Shaping a nanobody against Hippea glutaredoxin

The target is a glutaredoxin from Hippea, a member of a family of small redox proteins.

Target sequence: MKSIKELPETKGKYVLMFVSNHCPYCRQMEKLMKQIEKDYLDKGIEFYVLNISSNPEIATKYNIMSTPLTYFMNGKEVVGKEMGAVSKRAVELELEELLKAGEFIKKIKKLFGFGKG

Starting nanobody: EVQLVESGGGLVQAGDSLRLSCTASGRTSGIQSMAWFRQAPGKEREFVSVIRWFSGKTDYADSVRGRFSISADSAKNTVYLQMNSLKPEDTAVYYCAVSRLLSDTLRTDASDYNHWGQGTQVTVSS

The predicted pose of the binder on its target:
Amino acid sequence: MKSIKELPETKGKYVLMFVSNHCPYCRQMEKLMKQIEKDYLDKGIEFYVLNISSNPEIATKYNIMSTPLTYFMNGKEVVGKEMGAVSKRAVELELEELLKAGEFIKKIKKLFGFGKG
Amino acid sequence: EVQLVESGGGLVQAGDSLRLSCTASGRTSGIQSMAWFRQAPGKEREFVSVIRWFSGKTDYADSVRGRFSISADSAKNTVYLQMNSLKPEDTAVYYCAVSRLLSDTLRTDASDYNHWGQGTQVTVSS
Repeated sequence: MKSIKELPETKGKYVLMFVSNHCPYCRQMEKLMKQIEKDYLDKGIEFYVLNISSNPEIATKYNIMSTPLTYFMNGKEVVGKEMGAVSKRAVELELEELLKAGEFIKKIKKLFGFGKG
Repeated sequence: EVQLVESGGGLVQAGDSLRLSCTASGRTSGIQSMAWFRQAPGKEREFVSVIRWFSGKTDYADSVRGRFSISADSAKNTVYLQMNSLKPEDTAVYYCAVSRLLSDTLRTDASDYNHWGQGTQVTVSS
């Protein structure tokens, strides 16, 4: 996992895990994510960790209220979220949903076509 | 997939109150905010109110500020719009919408909303 101090400016797919210094399960979740990363890196998913104790402005800006908090991101959109310590299977299910994200035609239809239907 | 179901619309007289509900189901993980928009006949859909999921921060269109109140019950995946002192100008189809956009600001543009309900009609007679 890559440690970052700011949200990524990518349009791609990534995992963003928020951790803190006072975090009972953060070490457990970081260890789990490092194991899973090996299986998903070649699928175009980057794995990031951001410590909000070192970056409190990020916690305020995005209302990060507790840690560990894991976002499954497609560009600026949160496709999925897991709070606290979760199982490997829970993470893998979120990653499979993330791989499906970005069906541009479906998204465009929902934004512009919903009120027409 | 998330699905949104609005309820609570109806026909009322000017000065009356109504309470709209919107319940989210299906894939609700990752929702960042929920909003109400409305569309009167022959007009474009316009912003009414927004609430940030979890934090409870809110915003309102100027035309409804002080009369309408948005609230949430996160345990039920439901947002409410309490509409007081209703006017004939409030007559519209009211839509619930959700956004997954991770942002530092509350979003008032319809284009920032990914999923929409089918709408509920509110009619305010004079």

The site spans target strand residues L16, Y71, M73 and E77 to K81, helix residues K61, Y62, E94 and E97, and loop residues L7, N63 and K76. Numbering is sequential along each chain, without an antibody scheme. All structures and outcomes here are computed, and none has been tested by experiment. Every swap is in the nanobody, every contact partner is on the target, and each trial modifies the current lead, initially the starting design.

Problem. In CDR3, D104 rests against K61. What does D104S do?

Solution. Predicted binding is stronger, and this becomes the current lead. S104 keeps K61 and adds Y62. The aspartate had no salt bridge to lose, so a neutral side chain may sit more easily beside the tyrosine ring.

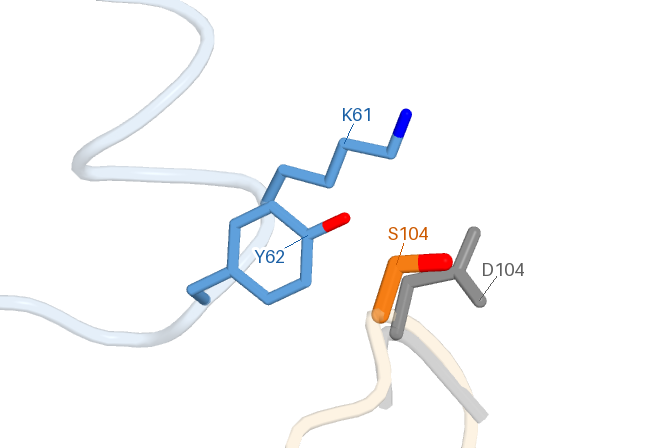
D104S beside K61 and Y62, with the old side chain gray, the new one orange and target residues blue. Each close-up shows one of several predicted models, with close polar atoms joined by dashes; some don't hold up in repeat predictions, and the text doesn't count them.

Problem. In CDR1, G30 grazes V78 and K81, and Q32 lies on V78. F54 in CDR2 contacts K81, and N114 in CDR3 hydrogen-bonds to E77. How does G30V+Q32M+F54T+N114Q fare?

Solution. It is a better predicted binder, and all four swaps carry forward. V30 covers V78 and V79, M32 meets Y71 and V78, T54 makes a backbone hydrogen bond with N63, and Q114 leans on E77. The binder's R100 gains a salt bridge to E77, though it and S29 each lose a hydrogen bond. Covering nonpolar surface plausibly helps, but no single swap can take the credit.

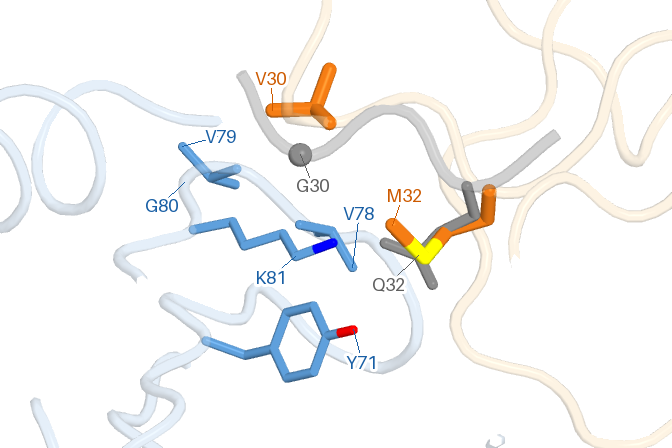
Q32M and G30V with target Y71, V78, V79, G80 and K81.

Problem. S29 in CDR1 brushes K81. In CDR3, L101 lies along K76 and E77, and S103 skims Y62. L102 nestles among L7, Y62, Y71 and M73, its backbone bonded to that of K76. What follows from S29N+L101E+L102V+S103N?

Solution. Predicted binding is far weaker, and the binder cannot be placed reliably. Valine may underfill the hydrophobic pocket around L102, and glutamate may repel E77, but the causes cannot be separated.

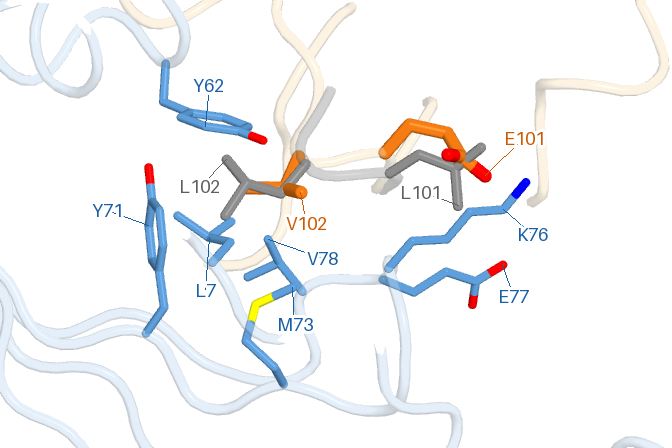
L102V and L101E with target L7, Y62, Y71, M73, K76 and E77.

Problem. R27 in CDR1 bonds to the V79 backbone and forms a salt bridge with E94. R100 in CDR3 pairs with E77 and bonds backbone to backbone with V78. L101 contacts K76 and E77, and S103 is just within reach of Y62. How does R27S+R100T+L101Y+S103D compare?

Solution. It scores below the current lead. S27 has no lasting contact, T100 keeps only the backbone bond, Y101 retains leucine's partners, and D103 remains peripheral. The loss of both salt bridges is a likely contributor.

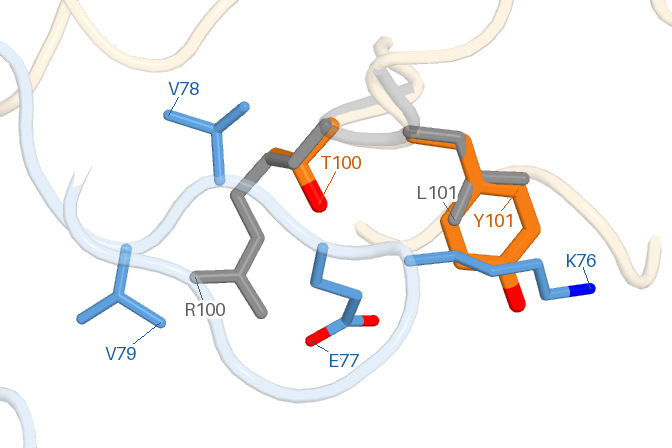
R100T and L101Y beside target K76, E77, V78 and V79.

Problem. S104 sits against K61 and Y62. What happens with S104F?

Solution. Predicted binding is about the same, so serine stays. Phenylalanine meets the same partners, suggesting that this position has room for bulk but gains little from it.

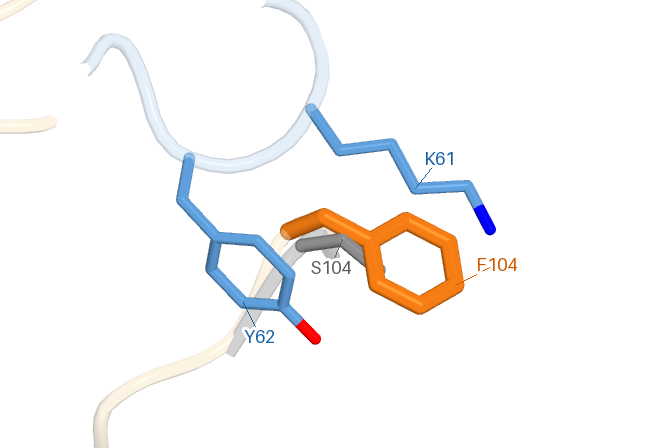
S104F with target K61 and Y62.

Problem. M32 touches Y71 and V78. What is the effect of M32L?

Solution. The variant is a poorer predicted binder. Leucine touches the same residues, so the contacts do not explain the drop. Methionine's flexible, unbranched chain may simply fit better.

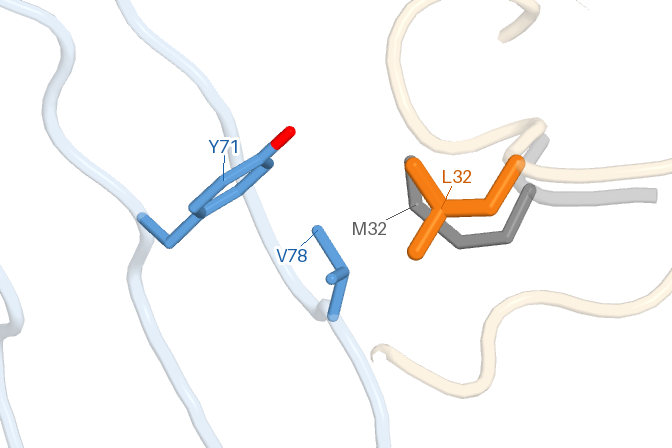
M32L with target Y71 and V78.

Problem. S29 makes only glancing contact with K81. How does S29V do?

Solution. It scores below the current lead. V29 finds no stable partner, and CDR1 shifts: V30 trades V79 for G80 and K81, while R27 gives up V79 and E94 for a salt bridge with E97. The branched side chain may unsettle the loop's position.

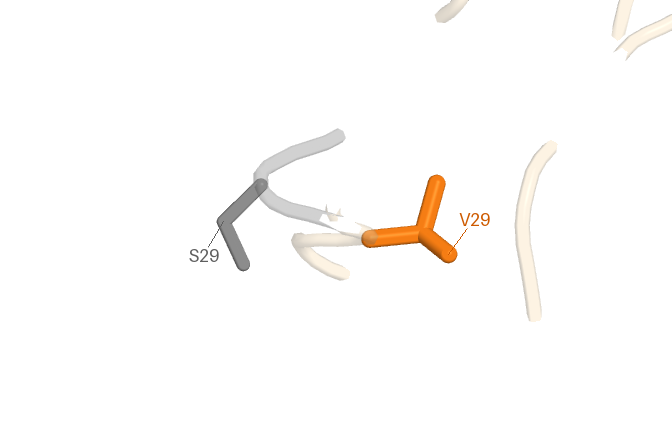
S29V, with the old binder overlaid on the new pose.

Problem. V30 covers V78 and V79, R100 holds E77 and V78, L101 flanks K76 and E77, and L102 occupies the pocket. What comes of V30L+R100K+L101G+L102M?

Solution. This is a much poorer predicted binder, with no dependable placement. Three swaps are chemically conservative, but glycine removes a side chain and may loosen CDR3. Any of the four could contribute.

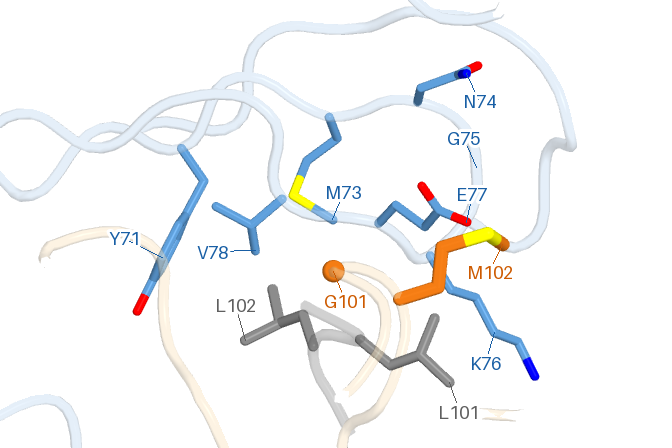
L102M and L101G overlaid on the earlier pose, near target Y71, M73, K76 and E77.

Problem. S29 lies at the fringe of K81. What does S29A do?

Solution. It scores level with the current lead and is not kept. Alanine brushes K81 as serine does. Given the valine result, small size seems to matter more here than the hydroxyl.

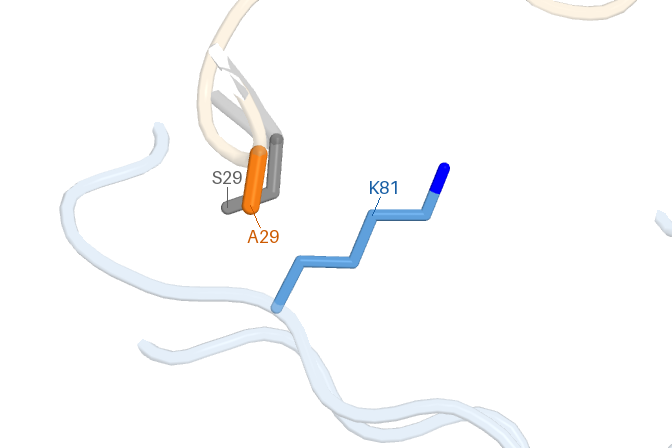
S29A near target K81.

Problem. L101 rests on K76 and E77. What happens with L101A?

Solution. Predicted binding is much weaker. Alanine hardly reaches either residue. Lysine and glutamate have nonpolar stems beneath their charged tips, and leucine probably contributes by covering them.

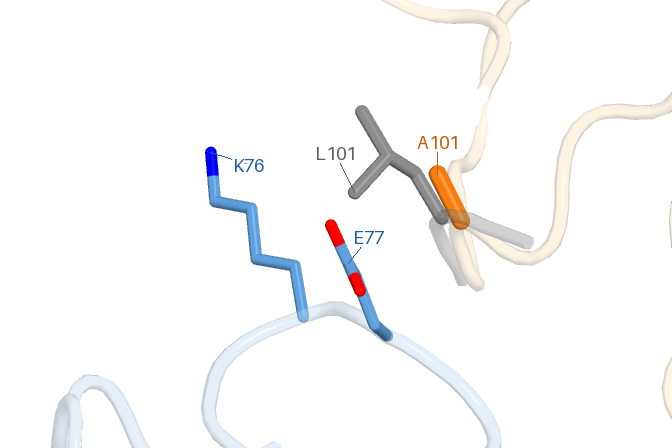
L101A with target K76 and E77.

Problem. R100 has a salt bridge to E77 and a backbone bond to V78. How does R100N fare?

Solution. It is a poorer predicted binder. Asparagine still touches E77, keeps the backbone bond and adds a hydrogen bond to the V78 backbone. That apparently does not repay the lost charge pairing.

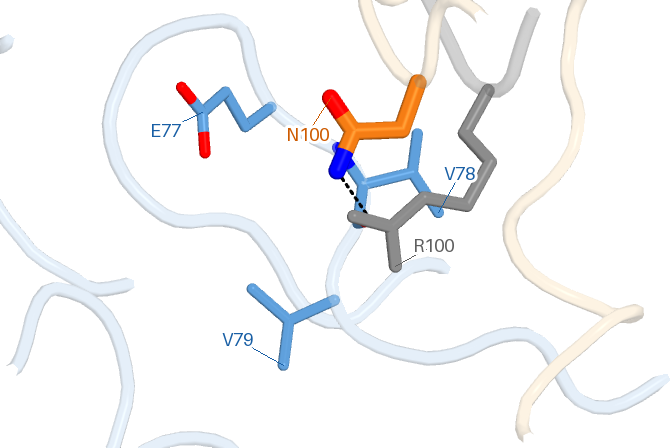
R100N with target E77, V78 and V79.

Problem. S55 in CDR2 lightly touches N63. What is the effect of S55R?

Solution. Predicted binding is essentially unchanged, and serine stays. Arginine hydrogen-bonds to N63 and reaches M65, but the cost of pinning down a long, flexible side chain may cancel the gain.

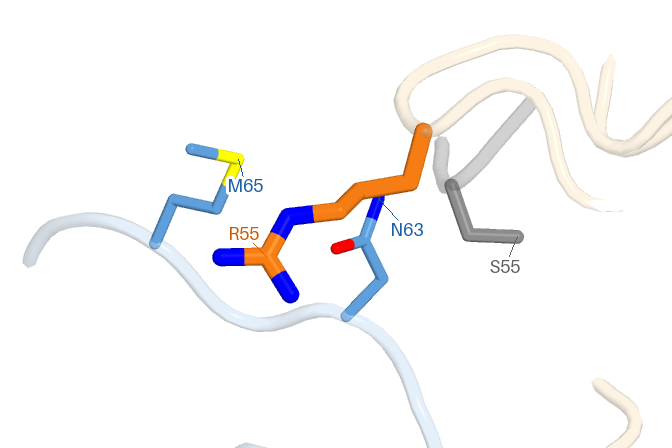
S55R with target N63 and M65.

Problem. L102 sits among L7, Y62, Y71 and M73, with a backbone bond to K76. How does L102W compare?

Solution. It scores far below the current lead. Tryptophan keeps all those contacts and adds F18 and V78, yet more contact need not mean a better fit. The large, rigid ring probably strains a pocket suited to leucine.

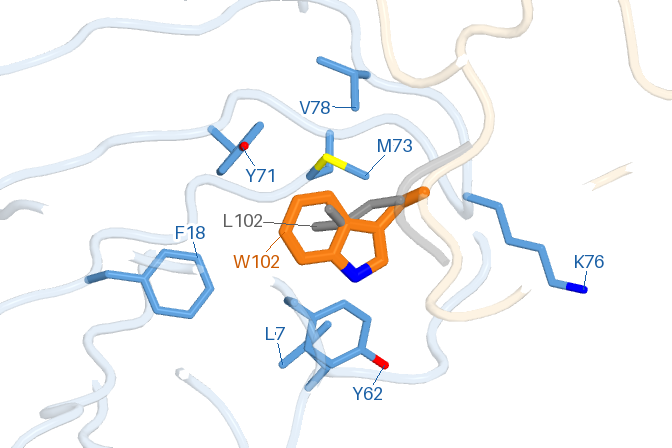
L102W with target L7, F18, Y62, Y71, M73, K76 and V78.

Problem. R27 engages V79 and E94, R100 engages E77 and V78, L102 fills the pocket, and Q114 lies against E77. What follows from R27H+R100K+L102K+Q114Y?

Solution. Predicted binding falls sharply, and the docking is uncertain. Putting lysine's charge in a hydrophobic pocket is a likely cost, though the other swaps may share the blame.

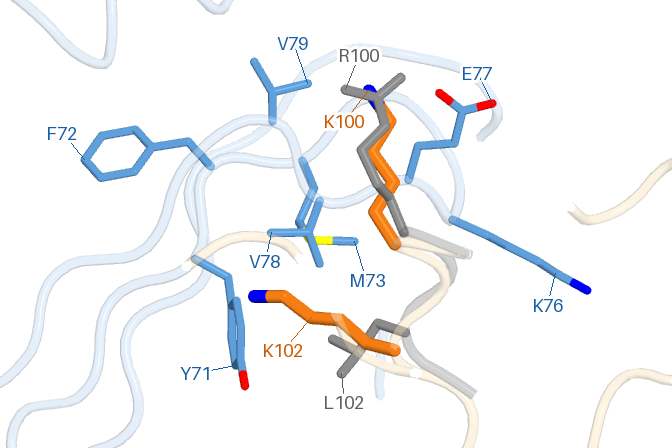
L102K and R100K overlaid on the earlier pose, near target Y71, M73, E77 and V78.

Problem. L102 is surrounded by L7, Y62, Y71 and M73. What does L102Y do?

Solution. It is a far poorer predicted binder, with no trustworthy pose from which to read contacts. As with tryptophan, a rigid ring seems to be the wrong shape, and burying a hydroxyl could add to the cost.

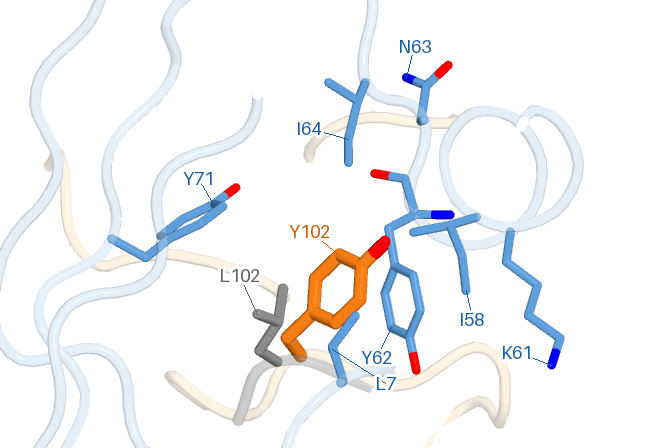
L102Y overlaid on the earlier pose, near target L7, K61, Y62 and Y71.

Problem. L101 lies across K76 and E77. How does L101W fare?

Solution. Predicted binding is far weaker, and the complex has no reliable arrangement. Since alanine also does badly, a medium-sized side chain seems to suit this spot. Tyrosine retained these contacts within a multiple swap, however, so rings are not necessarily excluded.

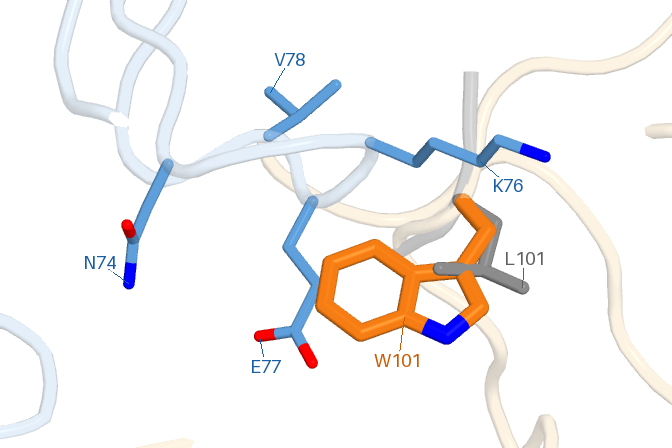
L101W overlaid on the earlier pose, near target N74, K76, E77 and V78.

Problem. R27 holds V79 and E94, S29 grazes K81, S55 skims N63, and R100 holds E77 and V78. What comes of R27S+S29T+S55D+R100Q?

Solution. It scores far below the current lead. S27 and T29 make no persistent contact, D55 rests on N63, and Q100 bonds to the V78 backbone but loses E77. The binder's V30, M32 and S104 also lose partners. Both salt bridges are gone again, and threonine, branched like valine, may disturb CDR1.

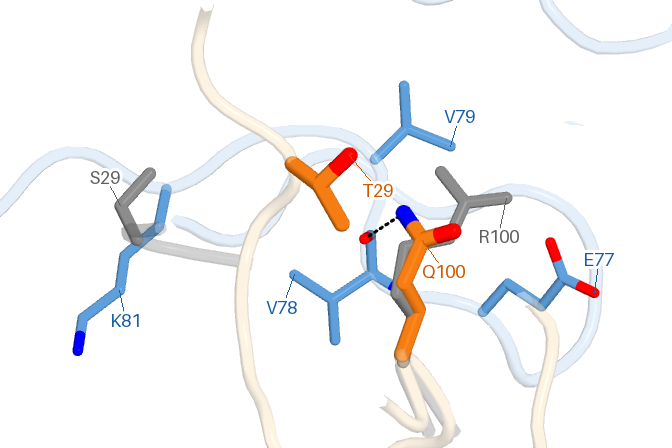
R100Q and S29T with target E77, V78, V79 and K81.

Problem. R52 in CDR2 only just reaches K61. What happens with R52S?

Solution. Predicted binding is stronger, and this becomes the current lead. Serine has no steady partner, while the binder's R100 regains a hydrogen bond to the V78 backbone. Removing a bulky positive charge near K61 may ease repulsion and let the loops settle.

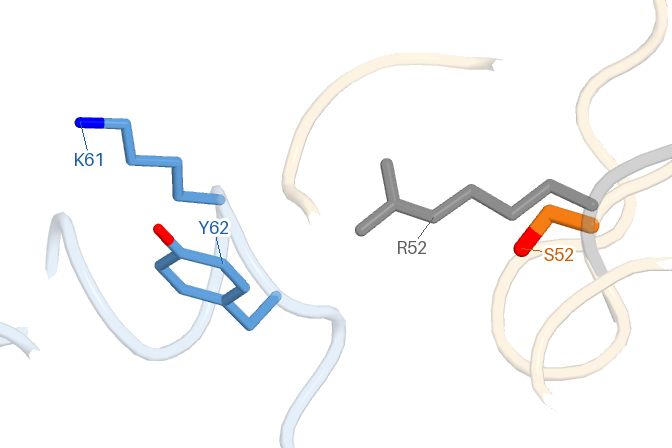
R52S near target K61 and Y62.

The best design overall carries G30V+Q32M+R52S+F54T+D104S+N114Q. It is a far better predicted binder than the start, and its interface is modelled with confidence, although framework E1 sits near the like-charged E97.

Final sequence: EVQLVESGGGLVQAGDSLRLSCTASGRTSVIMSMAWFRQAPGKEREFVSVISWTSGKTDYADSVRGRFSISADSAKNTVYLQMNSLKPEDTAVYYCAVSRLLSSTLRTDASDYQHWGQGTQVTVSS

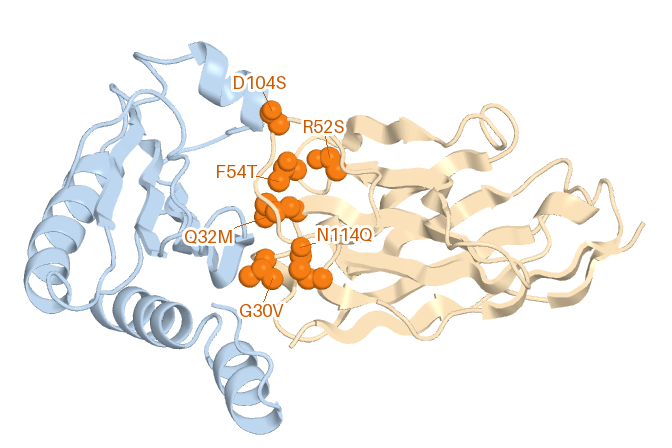
The final complex, with the target pale blue, the binder pale orange and the changed side chains as orange spheres.

For this target, the predictions favor a CDR3 whose backbone pairs with K76 and V78. They favor leucine at binder position 102 for the pocket of L7, Y62, Y71 and M73, leucine at 101 across K76 and E77, and arginine at 100 to pair with E77. In CDR1, methionine at 32 and valine at 30 cover Y71, V78 and V79, and arginine at 27 reaches E94, although positions 27 and 30 are never changed alone.

At the edges, the predictions favor a small residue at 29, a neutral one at 104 and serine over arginine at 52, while extra bulk at 55 or 104 brings no gain. They argue against aromatic rings at 102, alanine or tryptophan at 101, leucine at 32, valine at 29, and giving up the salt bridge to E77.